Side-chain recognition at the surface of Streptomyces RutD

Target, the aminoacrylate hydrolase RutD from Streptomyces: MITYDNRGVGASGGSTPDTIEAMARDTVLFIRALGFDRVDLLGLSMGGFIAQVIAAEEPDLVRKLILAGTGPAGGPGIDRVTSVTVQDMLKATLRRKEPKHYLFFTRTEGGQRAAREFLARLKERTDDRDKAISVPSFRAQLKAIKRWGRSAPQDLSRIQQPVLVANGESDRMVPSVHTIDLAARLPRGELEPLYPDAGHGGIFQHHDRFVPRALAFLEP

Starting minibinder, 67 residues: MRRFEVNGVEFEVPPDTRVDVTDPDRPAVFVDDEPFNFSESGKRPAGAPVFDNGSFLGIFRTDDDAS

The site centered on two target strands, Ile2–Asp5 and Asp40–Leu44, with which the binder formed backbone hydrogen bonds. An adjacent helix presented nonpolar Phe30, Ile31 and Leu34, while Arg7, Arg25 and Asp26 supplied charge nearby. All structures and effects on binding were computed, and none was measured. Each variant was compared with the template, the best design up to that point.

1. Replacing binder Asp32 with Trp ranked far lower. This loop aspartate had formed salt bridges with target Arg7 and Arg25, which a bulky, neutral indole cannot reproduce. The variant could not be placed reliably on the target, so lost charge pairing is only a likely explanation.

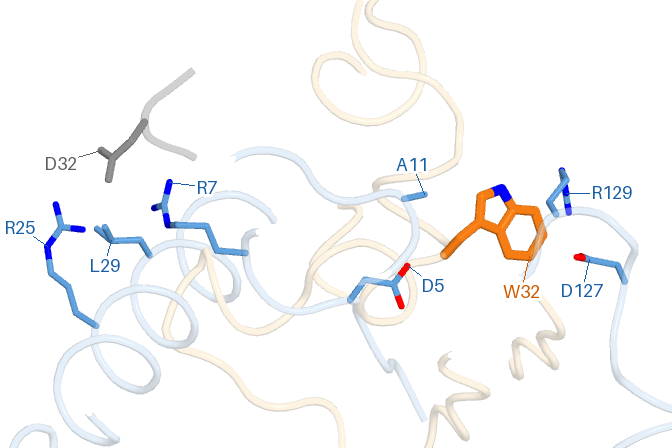
Asp32 to Trp, overlaid on the template pose near target Arg7 and Arg25, with the old side chain gray, the new one orange and target residues blue. In every panel, a dashed line is a polar contact in that particular model; only those that persist from model to model count as bonds in the text.

2. Binder Ser39 to Arg was computed to be favorable. This strand position kept its backbone hydrogen bond to target Thr3 and exchanged a side-chain bond to that residue for salt bridges with target Asp5 and Asp128. Reaching these carboxylates apparently outweighed the proximity of target Arg125. The variant became the template.

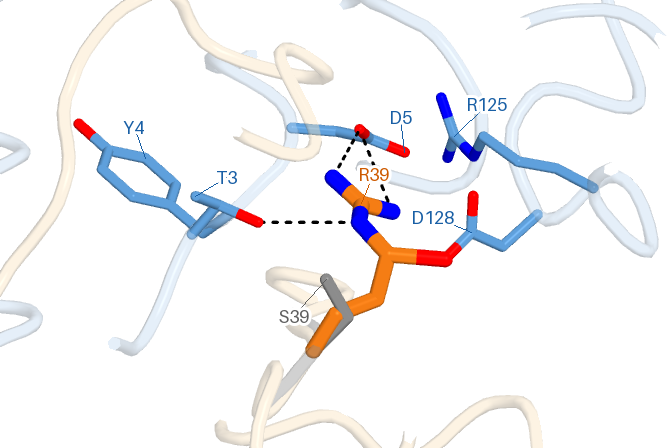
Ser39 to Arg, with target Thr3, Asp5, Arg125 and Asp128.

3. Together, binder Pro14 to Ser and Glu34 to Leu were predicted to be neutral. The loop serine gave up proline's contact with target Gly35. The strand leucine lost a hydrogen bond to the target Gly14 backbone but still lay against Gly13 and Gly14 and added contact with Arg7. Gains may have offset losses, and neither replacement was kept.

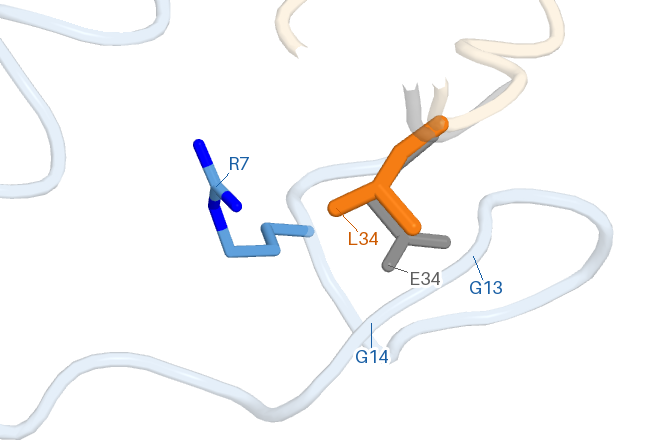
Glu34 to Leu, with target Arg7, Gly13 and Gly14.

4. The variant carrying binder Asn53 to Pro ranked worse. The loop asparagine had no stable partner, whereas proline met target Phe104, Phe118 and Phe204. However, binder Phe51 lost target Leu42, and binder Leu57 lost target Gly47. The rigid ring may have rearranged the loop at the expense of existing packing.

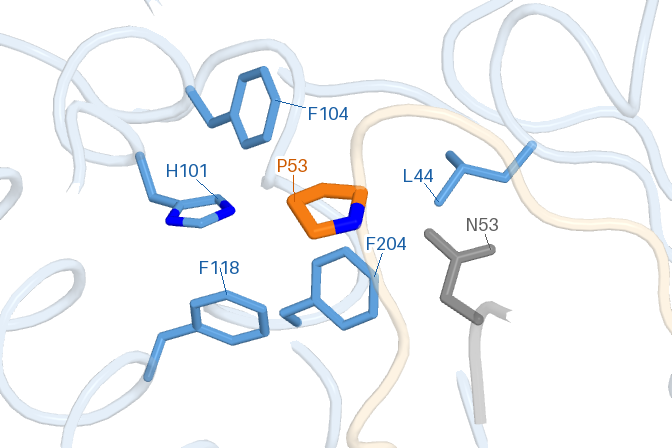
Asn53 to Pro in the variant's pose, with target Phe104, Phe118 and Phe204.

5. Predicted affinity was much lower with binder Glu12 to Pro and Phe36 to Trp. Proline contacted target Phe36, and tryptophan kept phenylalanine's partners, target Tyr4, Arg7, Asp26 and Phe30. Binder Asp32 lost its salt bridge to Arg7, and binder Val31 lost Phe30. Either a strand disrupted by proline or crowding by the larger ring could have been responsible.

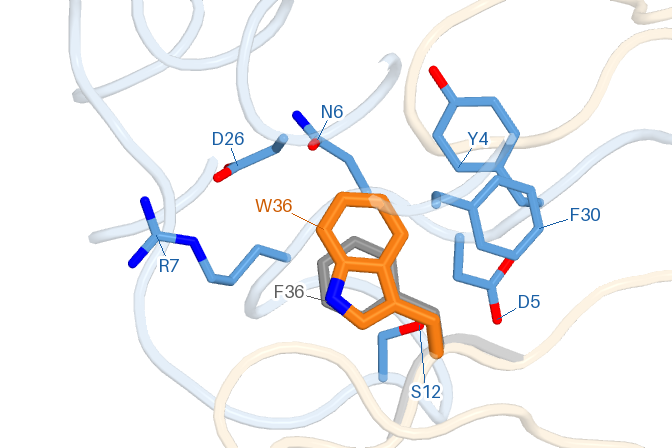
Binder Phe36 to Trp, with target Tyr4, Arg7, Asp26 and Phe30.

6. Binder Asp52 to Arg was predicted to be deleterious. The loop traded a salt bridge with target Arg125 for one with target Asp130, and binder Phe51 lost contact with target Met1. Although an unfavorable approach to target Asp128 disappeared, the shorter, acidic side chain seemed to suit this loop better.

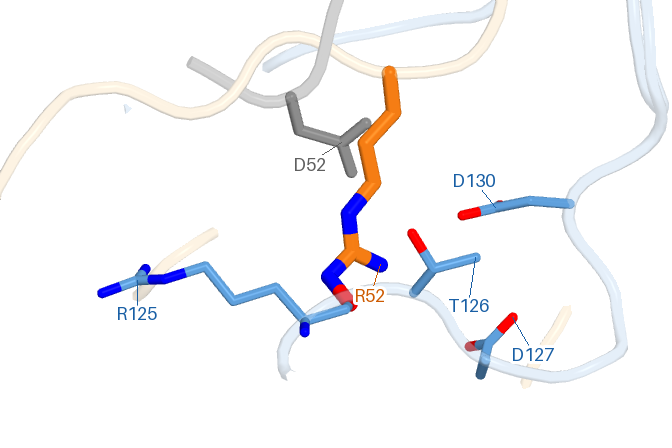
Asp52 to Arg in the variant's pose, with target Arg125 and Asp130.

7. Combining binder Phe56 to Tyr with Thr62 to Gly left the ranking essentially unchanged. Both lay in loops. Tyrosine preserved the packing and backbone bond with target Leu44, its hydroxyl adding no evident partner. Glycine surrendered a hydrogen bond to the target Arg38 backbone and packing against Val39 and Arg63, suggesting that these were dispensable in this combination. The template was retained.

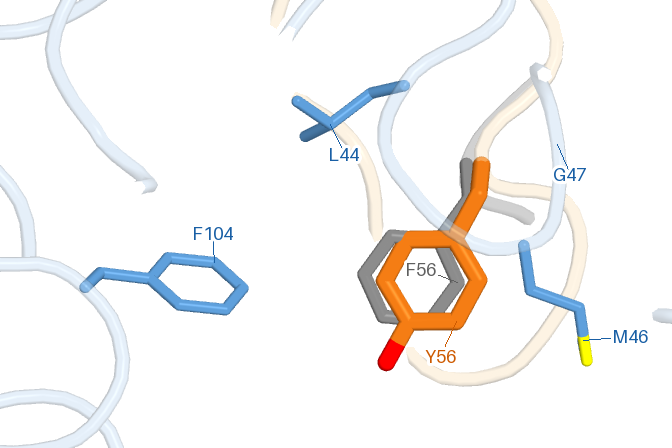
Phe56 to Tyr, with target Leu44 and Met46.

8. Exchanging binder Arg61 for Lys ranked lower. Both cationic side chains reached from the loop to target Phe36, so the direct contact did not explain the difference. The neighboring binder strand may have shifted, since Ile59 lost target Leu41 and Phe60 lost target Leu42.

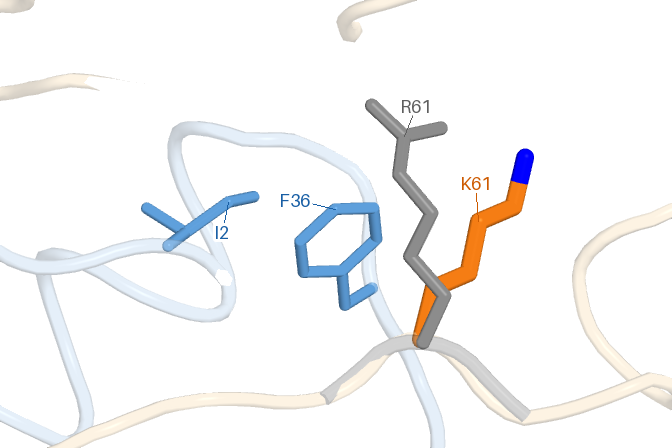
Arg61 to Lys, with target Ile2 and Phe36.

9. Binder Gly58 to Phe with Ile59 to Leu was computed to be unfavorable. Both strand positions kept their backbone bonds, and phenylalanine added packing against target Met1, Thr3 and Leu42. Leucine gained side-chain contact with target Ile2 but lost Tyr4 and Val39, while binder Ser41 lost a hydrogen bond to Met1. Leucine's different branching may have fitted less well, although neither replacement was tested alone.

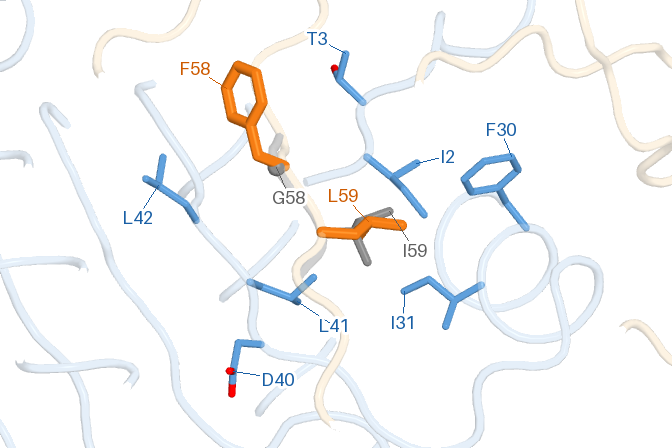
Gly58 to Phe and Ile59 to Leu, with target Ile2, Thr3, Phe30, Ile31 and Leu42.

10. With binder Val50 to Leu, predicted affinity was about the same. The loop valine had only grazed target Arg121, whereas leucine reached target Leu42 and Leu44. Binder Phe51 lost target Met1, so packing may have been redistributed with little net gain. The replacement was not kept.

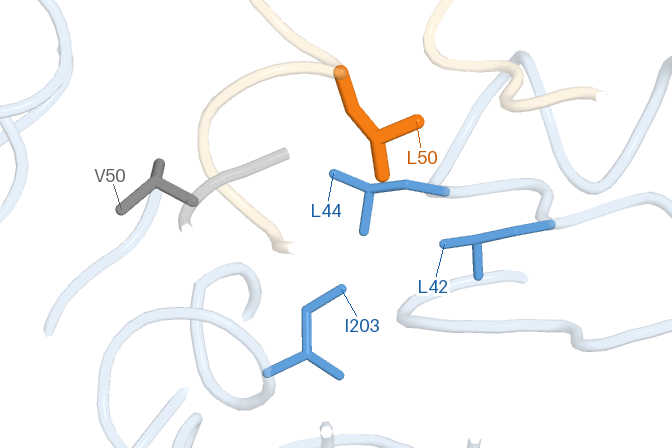
Val50 to Leu in the variant's pose, with target Leu42, Leu44 and Ile203.

11. Binder Asn37 to Asp ranked far worse. The strand asparagine had rested on target Ala11 and formed hydrogen bonds through its backbone to Asp5 and Ser12. A new carboxylate beside target Asp5 could be repulsive, but no dependable bound arrangement emerged to support that explanation.

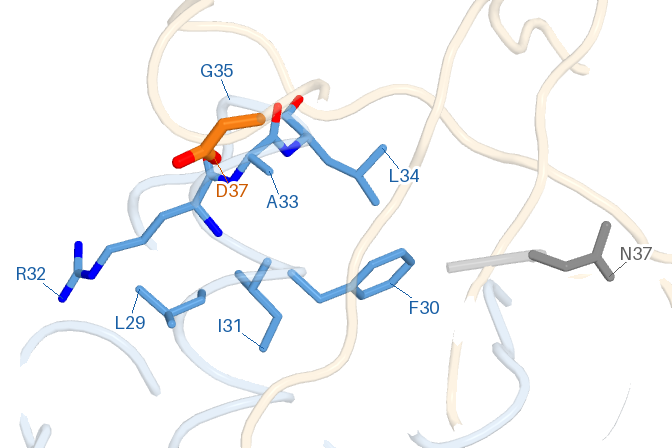
Asn37 to Asp, overlaid on the template pose, with target Leu29 through Gly35.

12. The pair binder Gly47 to Glu and Gly58 to Tyr ranked higher. The loop glutamate merely brushed target Val211. Tyrosine kept the strand's backbone bond to target Leu42 and covered Met1, Thr3 and Leu42, while binder Arg39 gained packing and a hydrogen bond with target Tyr4. Phenylalanine had made the same contacts at position 58 in variant 9, so the outcomes may have differed because of the hydroxyl or the accompanying replacements. Both changes entered the template.

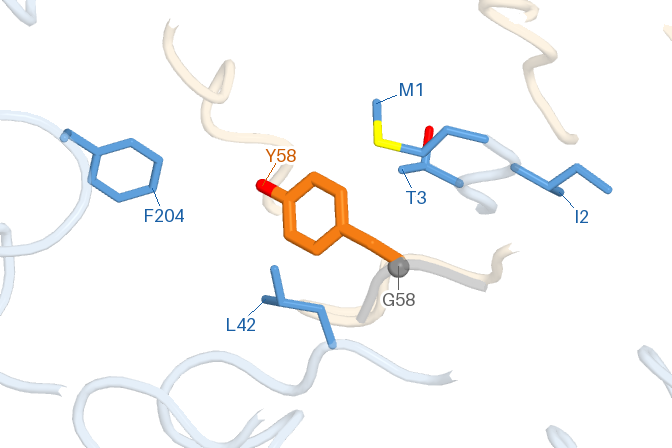
Gly58 to Tyr, with target Met1, Thr3 and Leu42.

13. Predicted affinity was lower for binder Asn37 to Ala. Contacts with target Asp5, Ala11 and Ser12 persisted, but binder Arg39 lost its side-chain interactions with Thr3 and Tyr4. Taken with variant 11, this suggested that the neutral amide helped position the strand in a way that neither a methyl group nor a carboxylate could.

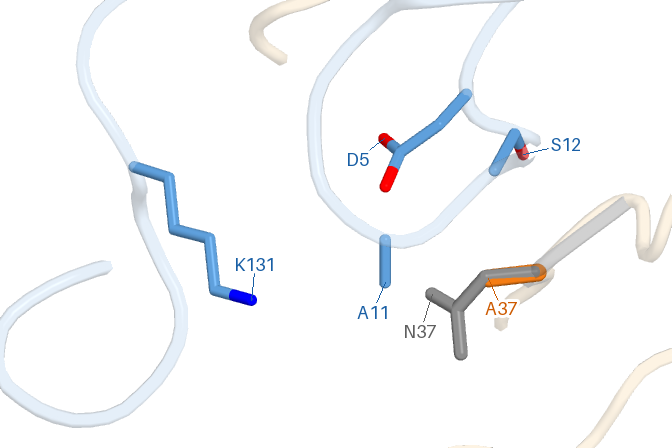
Asn37 to Ala, with target Asp5, Ala11 and Ser12.

14. Binder Thr22 to Ile with Asp52 to Arg was predicted to be strongly deleterious. Loop position 22 had no lasting target contact in either form. Arginine gained a salt bridge with target Asp5 but lost aspartate's hydrogen bond to Thr3, and binder Arg39 again lost its side-chain hold on Thr3 and Tyr4. The two arginines may have competed near Asp5, although a contribution from isoleucine could not be excluded.

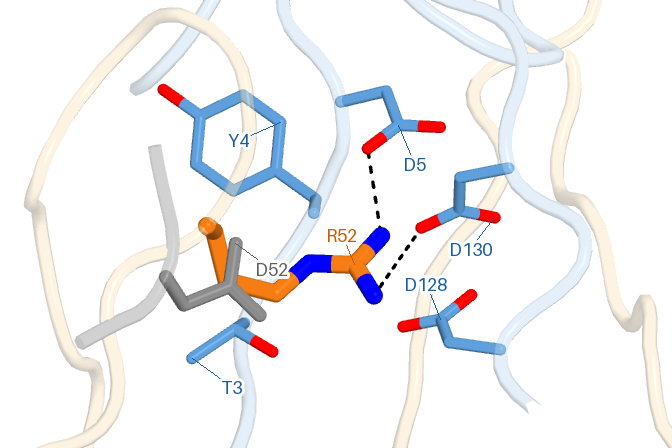
Asp52 to Arg, with target Thr3, Tyr4 and Asp5.

15. Replacing binder Ser41 with Ala ranked much lower. This loop residue kept its packing and backbone bond with target Met1, but the hydroxyl's bond to the Met1 backbone disappeared, as did the hydrogen bonds from the binder Arg39 side chain to target Thr3 and Tyr4. The hydroxyl probably secured the end of the strand pairing.

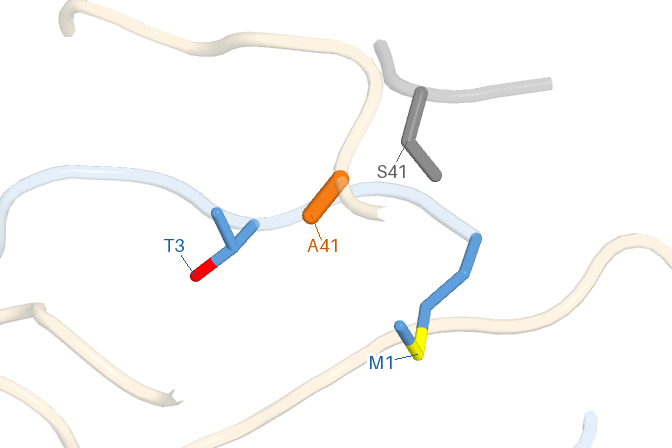
Ser41 to Ala, with target Met1 and Thr3.

16. Binder Leu57 to Thr was computed to be unfavorable. From its strand, leucine had reached target Tyr4, Thr27, Gly47, Ile50 and Ala51, whereas threonine retained only Tyr4. The shorter, more polar side chain probably left this largely nonpolar pocket underfilled.

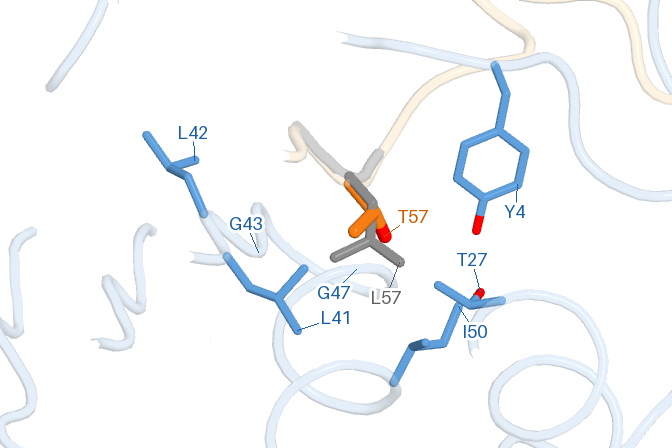
Leu57 to Thr, with target Tyr4, Thr27, Gly47 and Ile50.

The best design was variant 12, which combined Ser39 to Arg, Gly47 to Glu and Gly58 to Tyr. It ranked far above the starting minibinder, and its interface was predicted with confidence.

Final sequence: MRRFEVNGVEFEVPPDTRVDVTDPDRPAVFVDDEPFNFRESGKRPAEAPVFDNGSFLYIFRTDDDAS

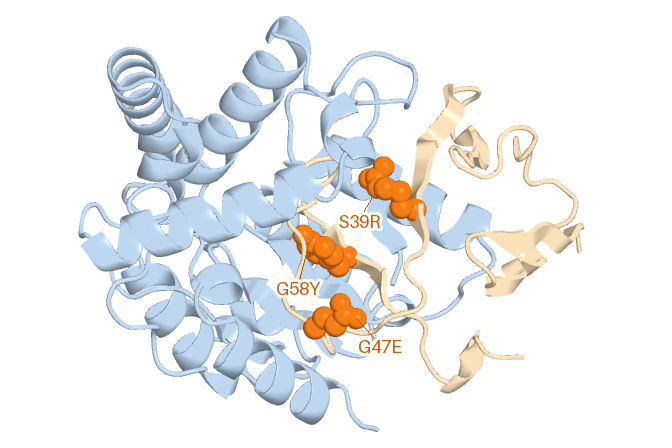
The final complex, with the target pale blue, the binder pale orange and side chains that differ from the start shown as orange spheres.

Overall, the predictions favored a binder that paired its backbone with both target strands and filled the adjoining nonpolar surface. Binder Phe36, Phe38 and Ile59 packed around target Tyr4 and Phe30, and position 57 preferred leucine's hydrophobic reach. Tyr58 covered target Met1, Thr3 and Leu42, although its benefit was seen only together with Glu47. The favored polar groups were an acid at binder position 32 facing target Arg7 and Arg25, a neutral amide at 37, arginine at 39 reaching target Asp5, and a hydroxyl at 41 for the target Met1 backbone.

The predictions argued against removing those groups, and against an acid at binder position 37, arginine at 52, proline at 53 or lysine at 61. They also disfavored Pro12 with Trp36, and Phe58 with Leu59. Added packing or a new salt bridge offered no assured gain when established contacts were lost in exchange.